# Designing a nanobody against a bacterial DUF2914 domain-containing protein

Target, a bacterial DUF2914 domain-containing protein: MRVEEIGEAVEVIALFHSGRLSPLKFRWRENVYRVMRIQGGWTTDEGLTRYHHFAVVAEGPDVYELSYNERGHDWRIEKVSLVG

Starting nanobody (numbered sequentially along the chain, as is the target): EVQLVESGGGVVQPGGSLRLSCVASRISISKSRMAWYRQTPGNQRDWLATITKRGTAYYADSVKGRFTVSRDNAKNTVYLQMNSLRPEDTALYYCRDMREDYWGQGTLVTVSS

A model of the two together, with the target as the first chain:
Amino acid sequence: MRVEEIGEAVEVIALFHSGRLSPLKFRWRENVYRVMRIQGGWTTDEGLTRYHHFAVVAEGPDVYELSYNERGHDWRIEKVSLVG
Amino acid sequence: EVQLVESGGGVVQPGGSLRLSCVASRISISKSRMAWYRQTPGNQRDWLATITKRGTAYYADSVKGRFTVSRDNAKNTVYLQMNSLRPEDTALYYCRDMREDYWGQGTLVTVSS
Repeated sequence: MRVEEIGEAVEVIALFHSGRLSPLKFRWRENVYRVMRIQGGWTTDEGLTRYHHFAVVAEGPDVYELSYNERGHDWRIEKVSLVG
Repeated sequence: EVQLVESGGGVVQPGGSLRLSCVASRISISKSRMAWYRQTPGNQRDWLATITKRGTAYYADSVKGRFTVSRDNAKNTVYLQMNSLRPEDTALYYCRDMREDYWGQGTLVTVSS
């Protein structure tokens, strides 16, 4: 398994329900990926900004790490764990 | 308008084989990741296979070793070869263009003893 550092902006459709944020699908490099399972979630803080991170599985074996900027309300793809 | 049309479904005995086709019109699939899904009544669509624009294929564990996805960009077509079919493979099968998020209408596969 290899990890590729990405750090690109992405468009995400997400659900916010009962205080929980869940990404449902994202567009990355002209492809729409549908989230099939969220493997994990965590938060980090950088200064006054909190980020919500999600390790998601979509249509394939790879795991995608998405981050949500709580202050800017924008999403990024940070890493892809490639099954190799 | 853009259409993805699946074909090749039918009734087959357990252990049998079928080859599904998905023909695209009004878009070129040459730049798209393409995927196959299936759906049984009362359930969400299950992802089965993805093929990249360069032809690399990925499979769900439930079909790995039995199903093969391929593409023929000159014919604007994606295929799903299904071997060693089991009753639990009975479903409506969909193809999807991941670039523009288009879906076909589905083709029915019935595996019955």

All structures and binding changes described here are computational predictions, not experimental observations.

## Step 1: R99K

R99K left predicted affinity essentially unchanged relative to the starting design. In the nanobody's CDR3, R99 had packed against target E30 and formed a salt bridge with it, while its backbone hydrogen-bonded to target R27. Lysine keeps both the positive charge and the backbone, which may be why it was tolerated, although the variant's binding mode was too uncertain to confirm that those contacts survived. The starting design remained the running best.

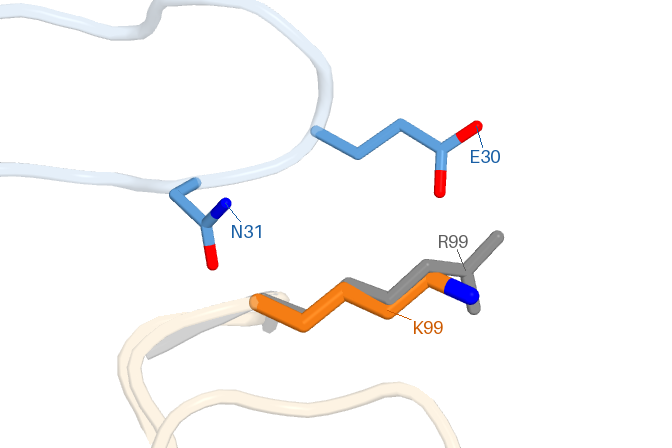
R99K beside target E30 and N31, with the old side chain in gray, the new one in orange and the target's residues in blue. Throughout, dashed lines are the polar contacts of just the one model drawn; the discussion ignores those that don't recur across predictions.

## Step 2: Y58F/R96F/D101N

The triple substitution Y58F/R96F/D101N was disfavored by the calculation. Y58 in CDR2 had rested against target P61. In CDR3, R96 had formed a salt bridge with target E59 and a hydrogen bond to the backbone of target V32, while lying against the like-charged target R34. Nearby, the nanobody's D101 had paired with target K25 and R34.

The variant could not be placed reliably on the target. Removing both CDR3 charges plausibly cost more than dropping the tyrosine hydroxyl, but this step could not separate the effects. None of the substitutions was kept.

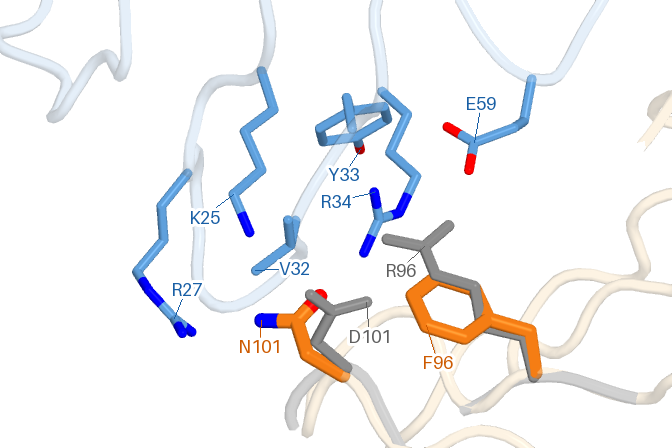
R96F and D101N, laid onto the earlier design's pose, with target K25, R27, V32, Y33, R34 and E59.

## Step 3: M98S

With M98S, predicted affinity increased. M98 in CDR3 had lain against target Y33 and E59, and its main chain had hydrogen-bonded to that of target V32. Serine gave up the side-chain packing but retained the main-chain bond, and R33 in the nanobody's CDR1 gained a hydrogen bond to the backbone of target E59.

The methionine's bulk was evidently dispensable. A small polar residue may suit the surroundings of a carboxylate better, and may leave neighboring side chains more room to approach it. The M98S design became the running best.

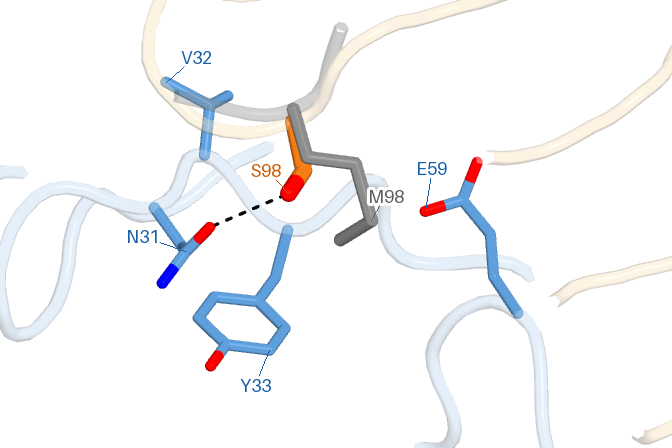
M98S with target N31, V32, Y33 and E59.

## Step 4: T50G

The predicted effect of T50G was negative. This CDR2 threonine had hydrogen-bonded to the backbone of target E59 in the starting design, but only grazed that residue in the running best. With no dependable model of the glycine complex, the cause was uncertain. Deleting the side chain could have left a gap beside the target glutamate or loosened the nanobody's own strand. Threonine was retained.

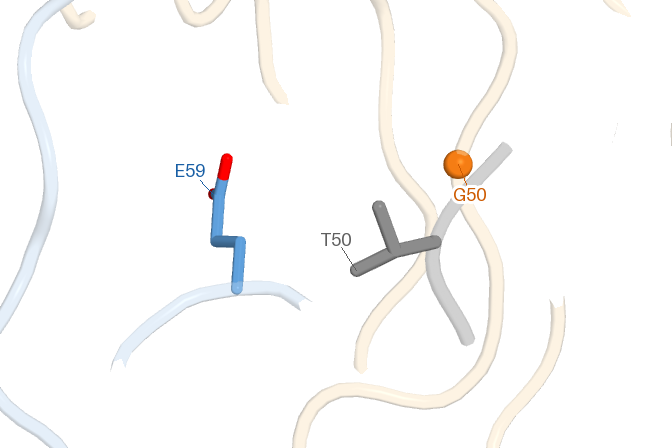
T50G next to target E59.

## Step 5: D101N

D101N, now made alone, was expected to reduce affinity sharply. The CDR3 aspartate had bridged target K25 and R34 and leaned on target V32. Asparagine is almost the same size and shape, and can still form hydrogen bonds, but it carries no charge. Although no well-defined complex emerged, such a large penalty for so small a change suggested that this basic patch of the target needs a carboxylate opposite it. The running best kept D101.

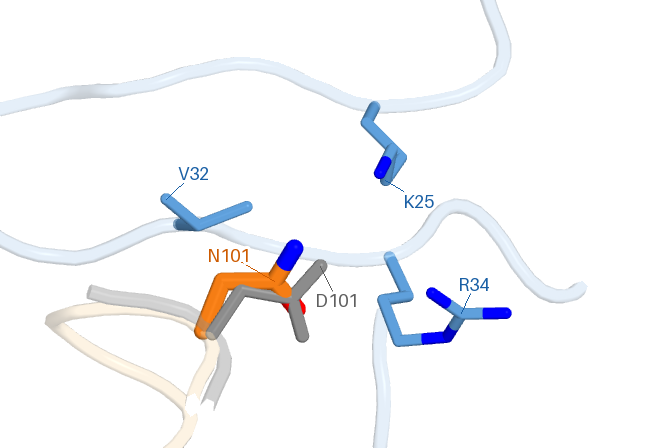
D101N, laid onto the earlier design's pose, with target K25, V32 and R34.

## Step 6: D101L

D101L was strongly disfavored by the calculation. Leucine could in principle pack against target V32, as the aspartate had, but it offers nothing to the charged ends of target K25 and R34. Its actual contacts could not be assigned. A polar and a nonpolar replacement had now both fared badly, pointing to the missing negative charge as the common cause, and the substitution was discarded.

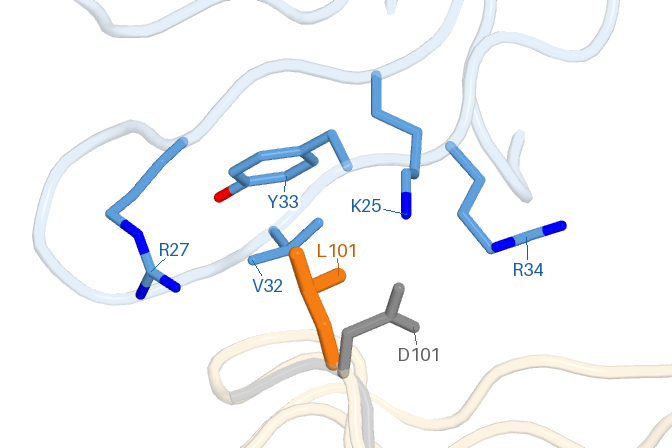
D101L, laid onto the earlier design's pose, with target K25, R27, V32, Y33 and R34.

## Step 7: R96N/S98E/E100Y

For R96N/S98E/E100Y, all in CDR3, predicted affinity fell steeply. R96 had engaged target E59 and the backbone of target V32, S98 had supplied its main-chain bond to the same valine, and E100 had only brushed target R27.

The variant's position on the target was unresolved. On chemical grounds, it removed a positive partner of target E59 while introducing a negative charge nearby, a combination likely to be repulsive. No single substitution could be blamed, and the running best stood.

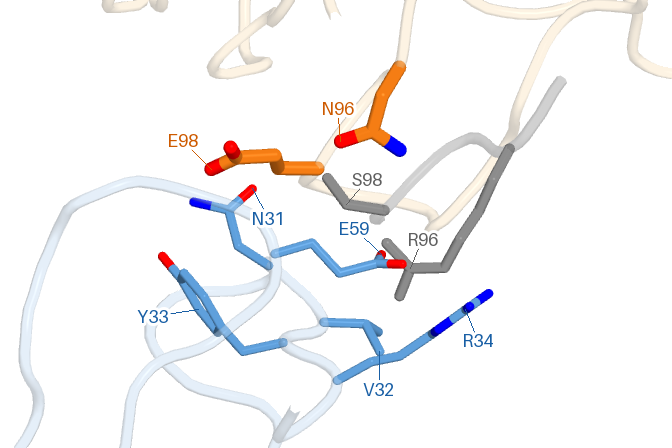
S98E and R96N with target N31, V32, Y33, R34 and E59.

## Step 8: S98I

S98I had a large negative predicted effect. The serine's contact had been its main-chain hydrogen bond to target V32, and the model gave no trustworthy arrangement for isoleucine. A bulky, β-branched side chain might crowd the spot where the nanobody's backbone meets the target strand. That reading also fitted the calculation's earlier preference for serine over methionine. Serine stayed.

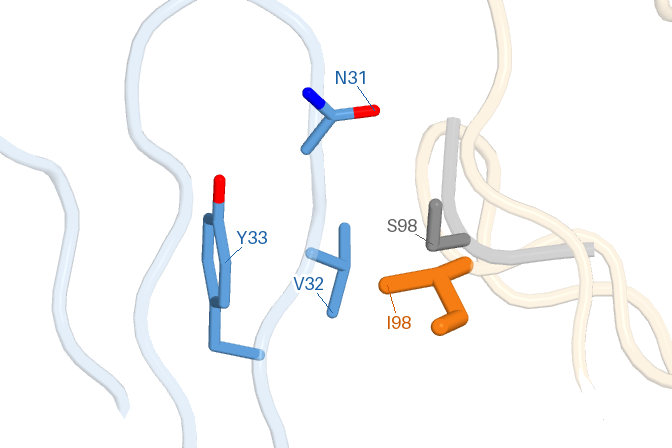
S98I with target N31, V32 and Y33.

## Step 9: R99P

Predicted affinity decreased with R99P. Proline cannot reproduce the arginine's salt bridge to target E30. It also lacks a backbone NH and restricts the main chain, which could disturb the hydrogen bond to target R27 or the shape of CDR3. The complex was too poorly defined to distinguish these explanations, though both were compatible with the tolerance of lysine here. R99 was kept.

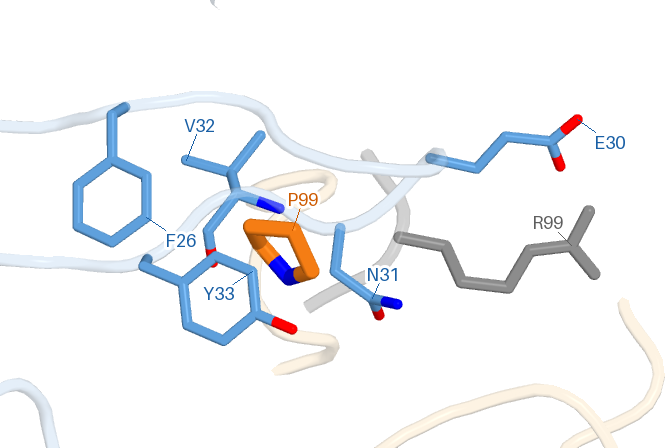
R99P, laid onto the earlier design's pose, with target F26, E30, N31, V32 and Y33.

## Step 10: T56I/S98M/E100W

Together, T56I/S98M/E100W were expected to reduce affinity. T56 in CDR2 had made no persistent contact with the target, and E100 had sat at the fringe of target R27, so neither offered an obvious opening for a larger hydrophobic group. S98M reversed the substitution favored in step 3 and may have accounted for some of the loss. No reliable binding mode was available to test this, and the M98S design remained the running best.

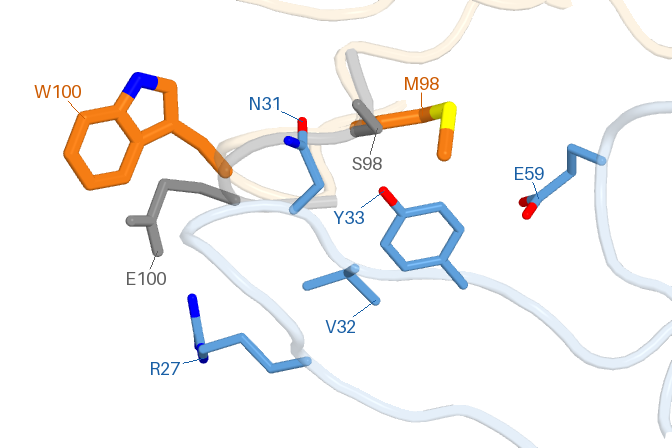
S98M and E100W with target R27, N31, V32, Y33 and E59.

## Step 11: E100Q

E100Q was neutral in the calculation. The glutamate's marginal contact with target R27 disappeared with glutamine. Elsewhere, the nanobody's framework W47 gained packing against target P61, while its R33 and Y37 lost their hydrogen bonds to target E59, and Y37 its packing as well. These shifts produced no clear net change.

The contrast with D101N was instructive: the same acid-to-amide change mattered little at a neighboring residue that was not making salt bridges to the target. The substitution was not carried forward.

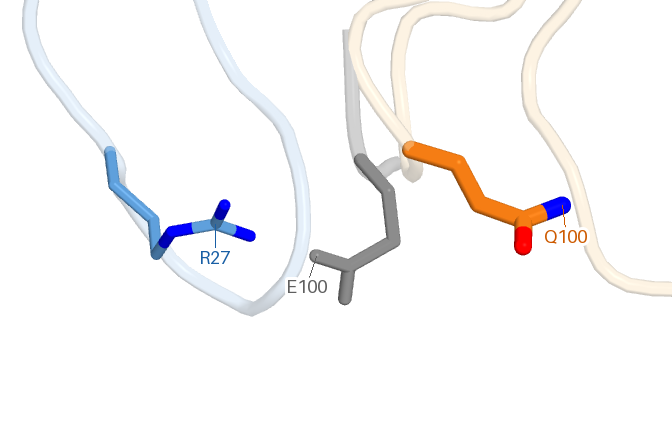
E100Q near target R27.

## Step 12: S28T/T50I/R54E

S28T/T50I/R54E produced a large increase in predicted affinity. Position 28 in CDR1 and position 54 in CDR2 had no lasting target contact before or after. At position 50, isoleucine packed against target E59, which threonine had only skimmed. The nanobody's R33 also came to pack on that glutamate, and its W47 picked up contact with target P61 as Y58 drew back from it.

Isoleucine keeps threonine's branching while adding nonpolar surface that can cover the aliphatic part of a glutamate. T50I was therefore the most visible candidate for the gain, but it was not tested alone, and indirect contributions from the others, including the charge reversal at position 54, remained possible. All three substitutions entered the running best.

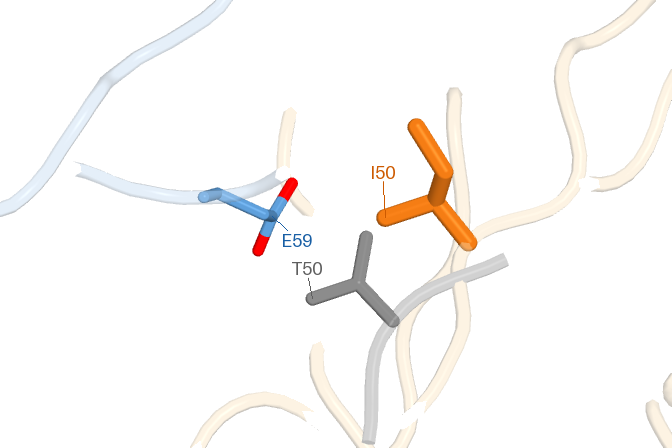
T50I next to target E59.

## Step 13: Y58F

Y58F made no appreciable difference to predicted affinity. The tyrosine by now had only a glancing contact with target P61, and phenylalanine made no consistent contact at all. The nanobody's framework Q44 gained a hydrogen bond to the backbone of target M36, without a net benefit. The tyrosine hydroxyl thus seemed to contribute little, and the running best was unchanged.

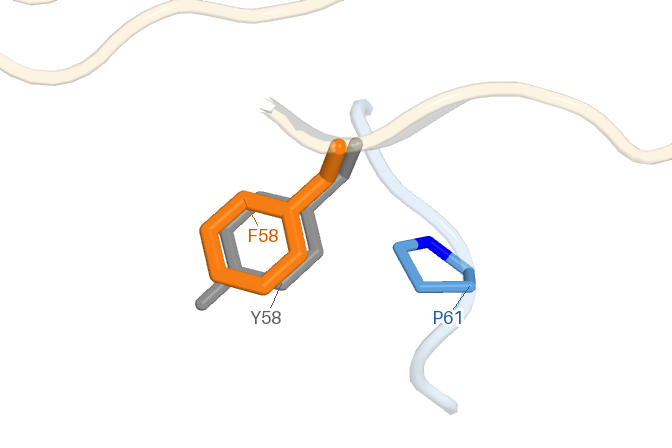
Y58F near target P61.

## Step 14: I50P/R96Y/S98G

The calculation heavily disfavored I50P/R96Y/S98G. Proline still packed against target E59, and glycine preserved the main-chain bond to target V32, but the hydrogen bond that S98 made to target E59 in the running best was gone. Y96 lay against target R34, relieving the like-charge encounter at the cost of the arginine's salt bridge to target E59 and hydrogen bond to target V32. The nanobody's W47 also lost contact with target P61, while its Y37 gained packing on target M36.

The likeliest interpretation was that new packing could not replace the polar network around the target glutamate, although proline and glycine might also have unsettled the backbone. The set was rejected.

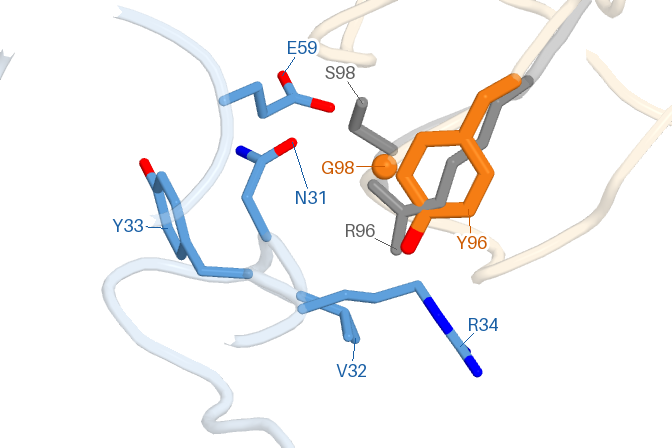
R96Y and S98G with target N31, V32, Y33, R34 and E59.

## Step 15: R33M/Y58L/R96Y

R33M/Y58L/R96Y was expected to weaken binding greatly. In the running best, the nanobody's R33 had packed against target N31, Y33 and E59, hydrogen-bonding to the tyrosine and forming a salt bridge with the glutamate. R96 had paired with the same glutamate, whereas Y58 had scarcely reached target P61.

No convincing complex was obtained. Stripping target E59 of its arginine partners was a plausible cause, and the step said little about leucine at position 58 on its own. Nothing was carried forward.

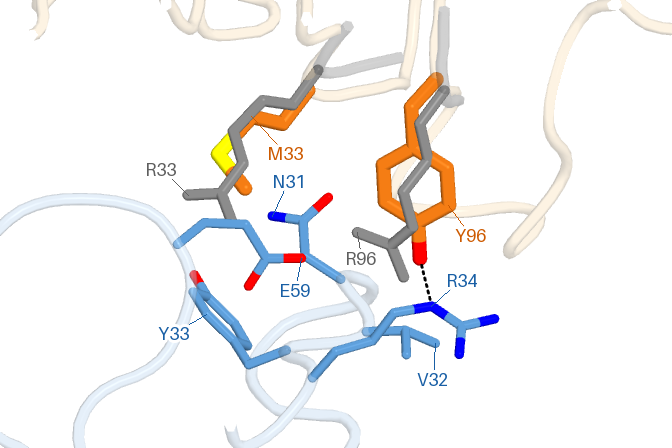
R33M and R96Y with target N31, V32, Y33, R34 and E59.

## Step 16: Y58I

The predicted effect of Y58I was positive. Isoleucine packed against target P61, restoring a contact that had become marginal with tyrosine, and the nanobody's W47 gained a hydrogen bond to the backbone of target G60. Since phenylalanine had brought no benefit, shape appeared to matter more than simply removing the hydroxyl: a compact, branched side chain may fit against this proline better than a flat ring. Y58I joined the running best.

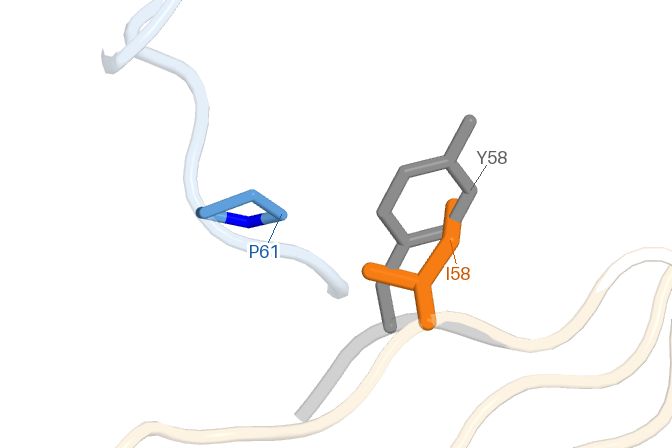
Y58I next to target P61.

## The final design

The best design overall carried S28T/T50I/R54E/Y58I/M98S. Its predicted affinity was far higher than that of the starting nanobody, and its interface was modelled with confidence.

Final sequence: EVQLVESGGGVVQPGGSLRLSCVASRITISKSRMAWYRQTPGNQRDWLAIITKEGTAIYADSVKGRFTVSRDNAKNTVYLQMNSLRPEDTALYYCRDSREDYWGQGTLVTVSS

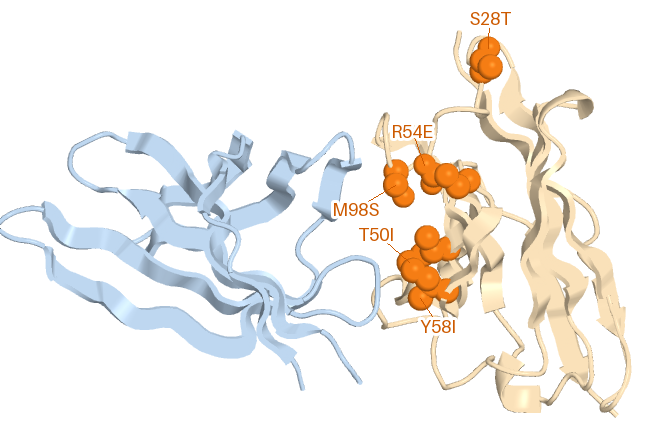
The whole final complex, with the target in pale blue, the nanobody in pale orange and the side chains that differ from the start as orange spheres.

## What this target wants from a binder

The predictions favor a binder that surrounds target E59 with complementary chemistry. In the final model, the nanobody's R33 and R96 supplied positive charge, Y37 and S98 supplied hydrogen bonds, and Y37, W47 and I50 provided packing. Every variant lacking R96 was disfavored despite that arginine's proximity to target R34, although neither it nor R33 was ever replaced alone. Next door, target G60 and P61 were met by W47, and the proline also by a branched aliphatic residue at position 58. Framework Q44 added a hydrogen bond to the backbone of target M36.

Along CDR3, the calculation favors aspartate at position 101, opposite target K25 and R34, and a small polar serine at position 98, where the main chain pairs with target V32. Arginine or lysine serves at position 99, near target E30, while position 100 tolerates losing its charge.

The changes to avoid, by these predictions, are neutralizing D101, placing a bulky hydrophobic residue at position 98, putting proline at 99 or glycine at 50, and removing the arginines that face target E59.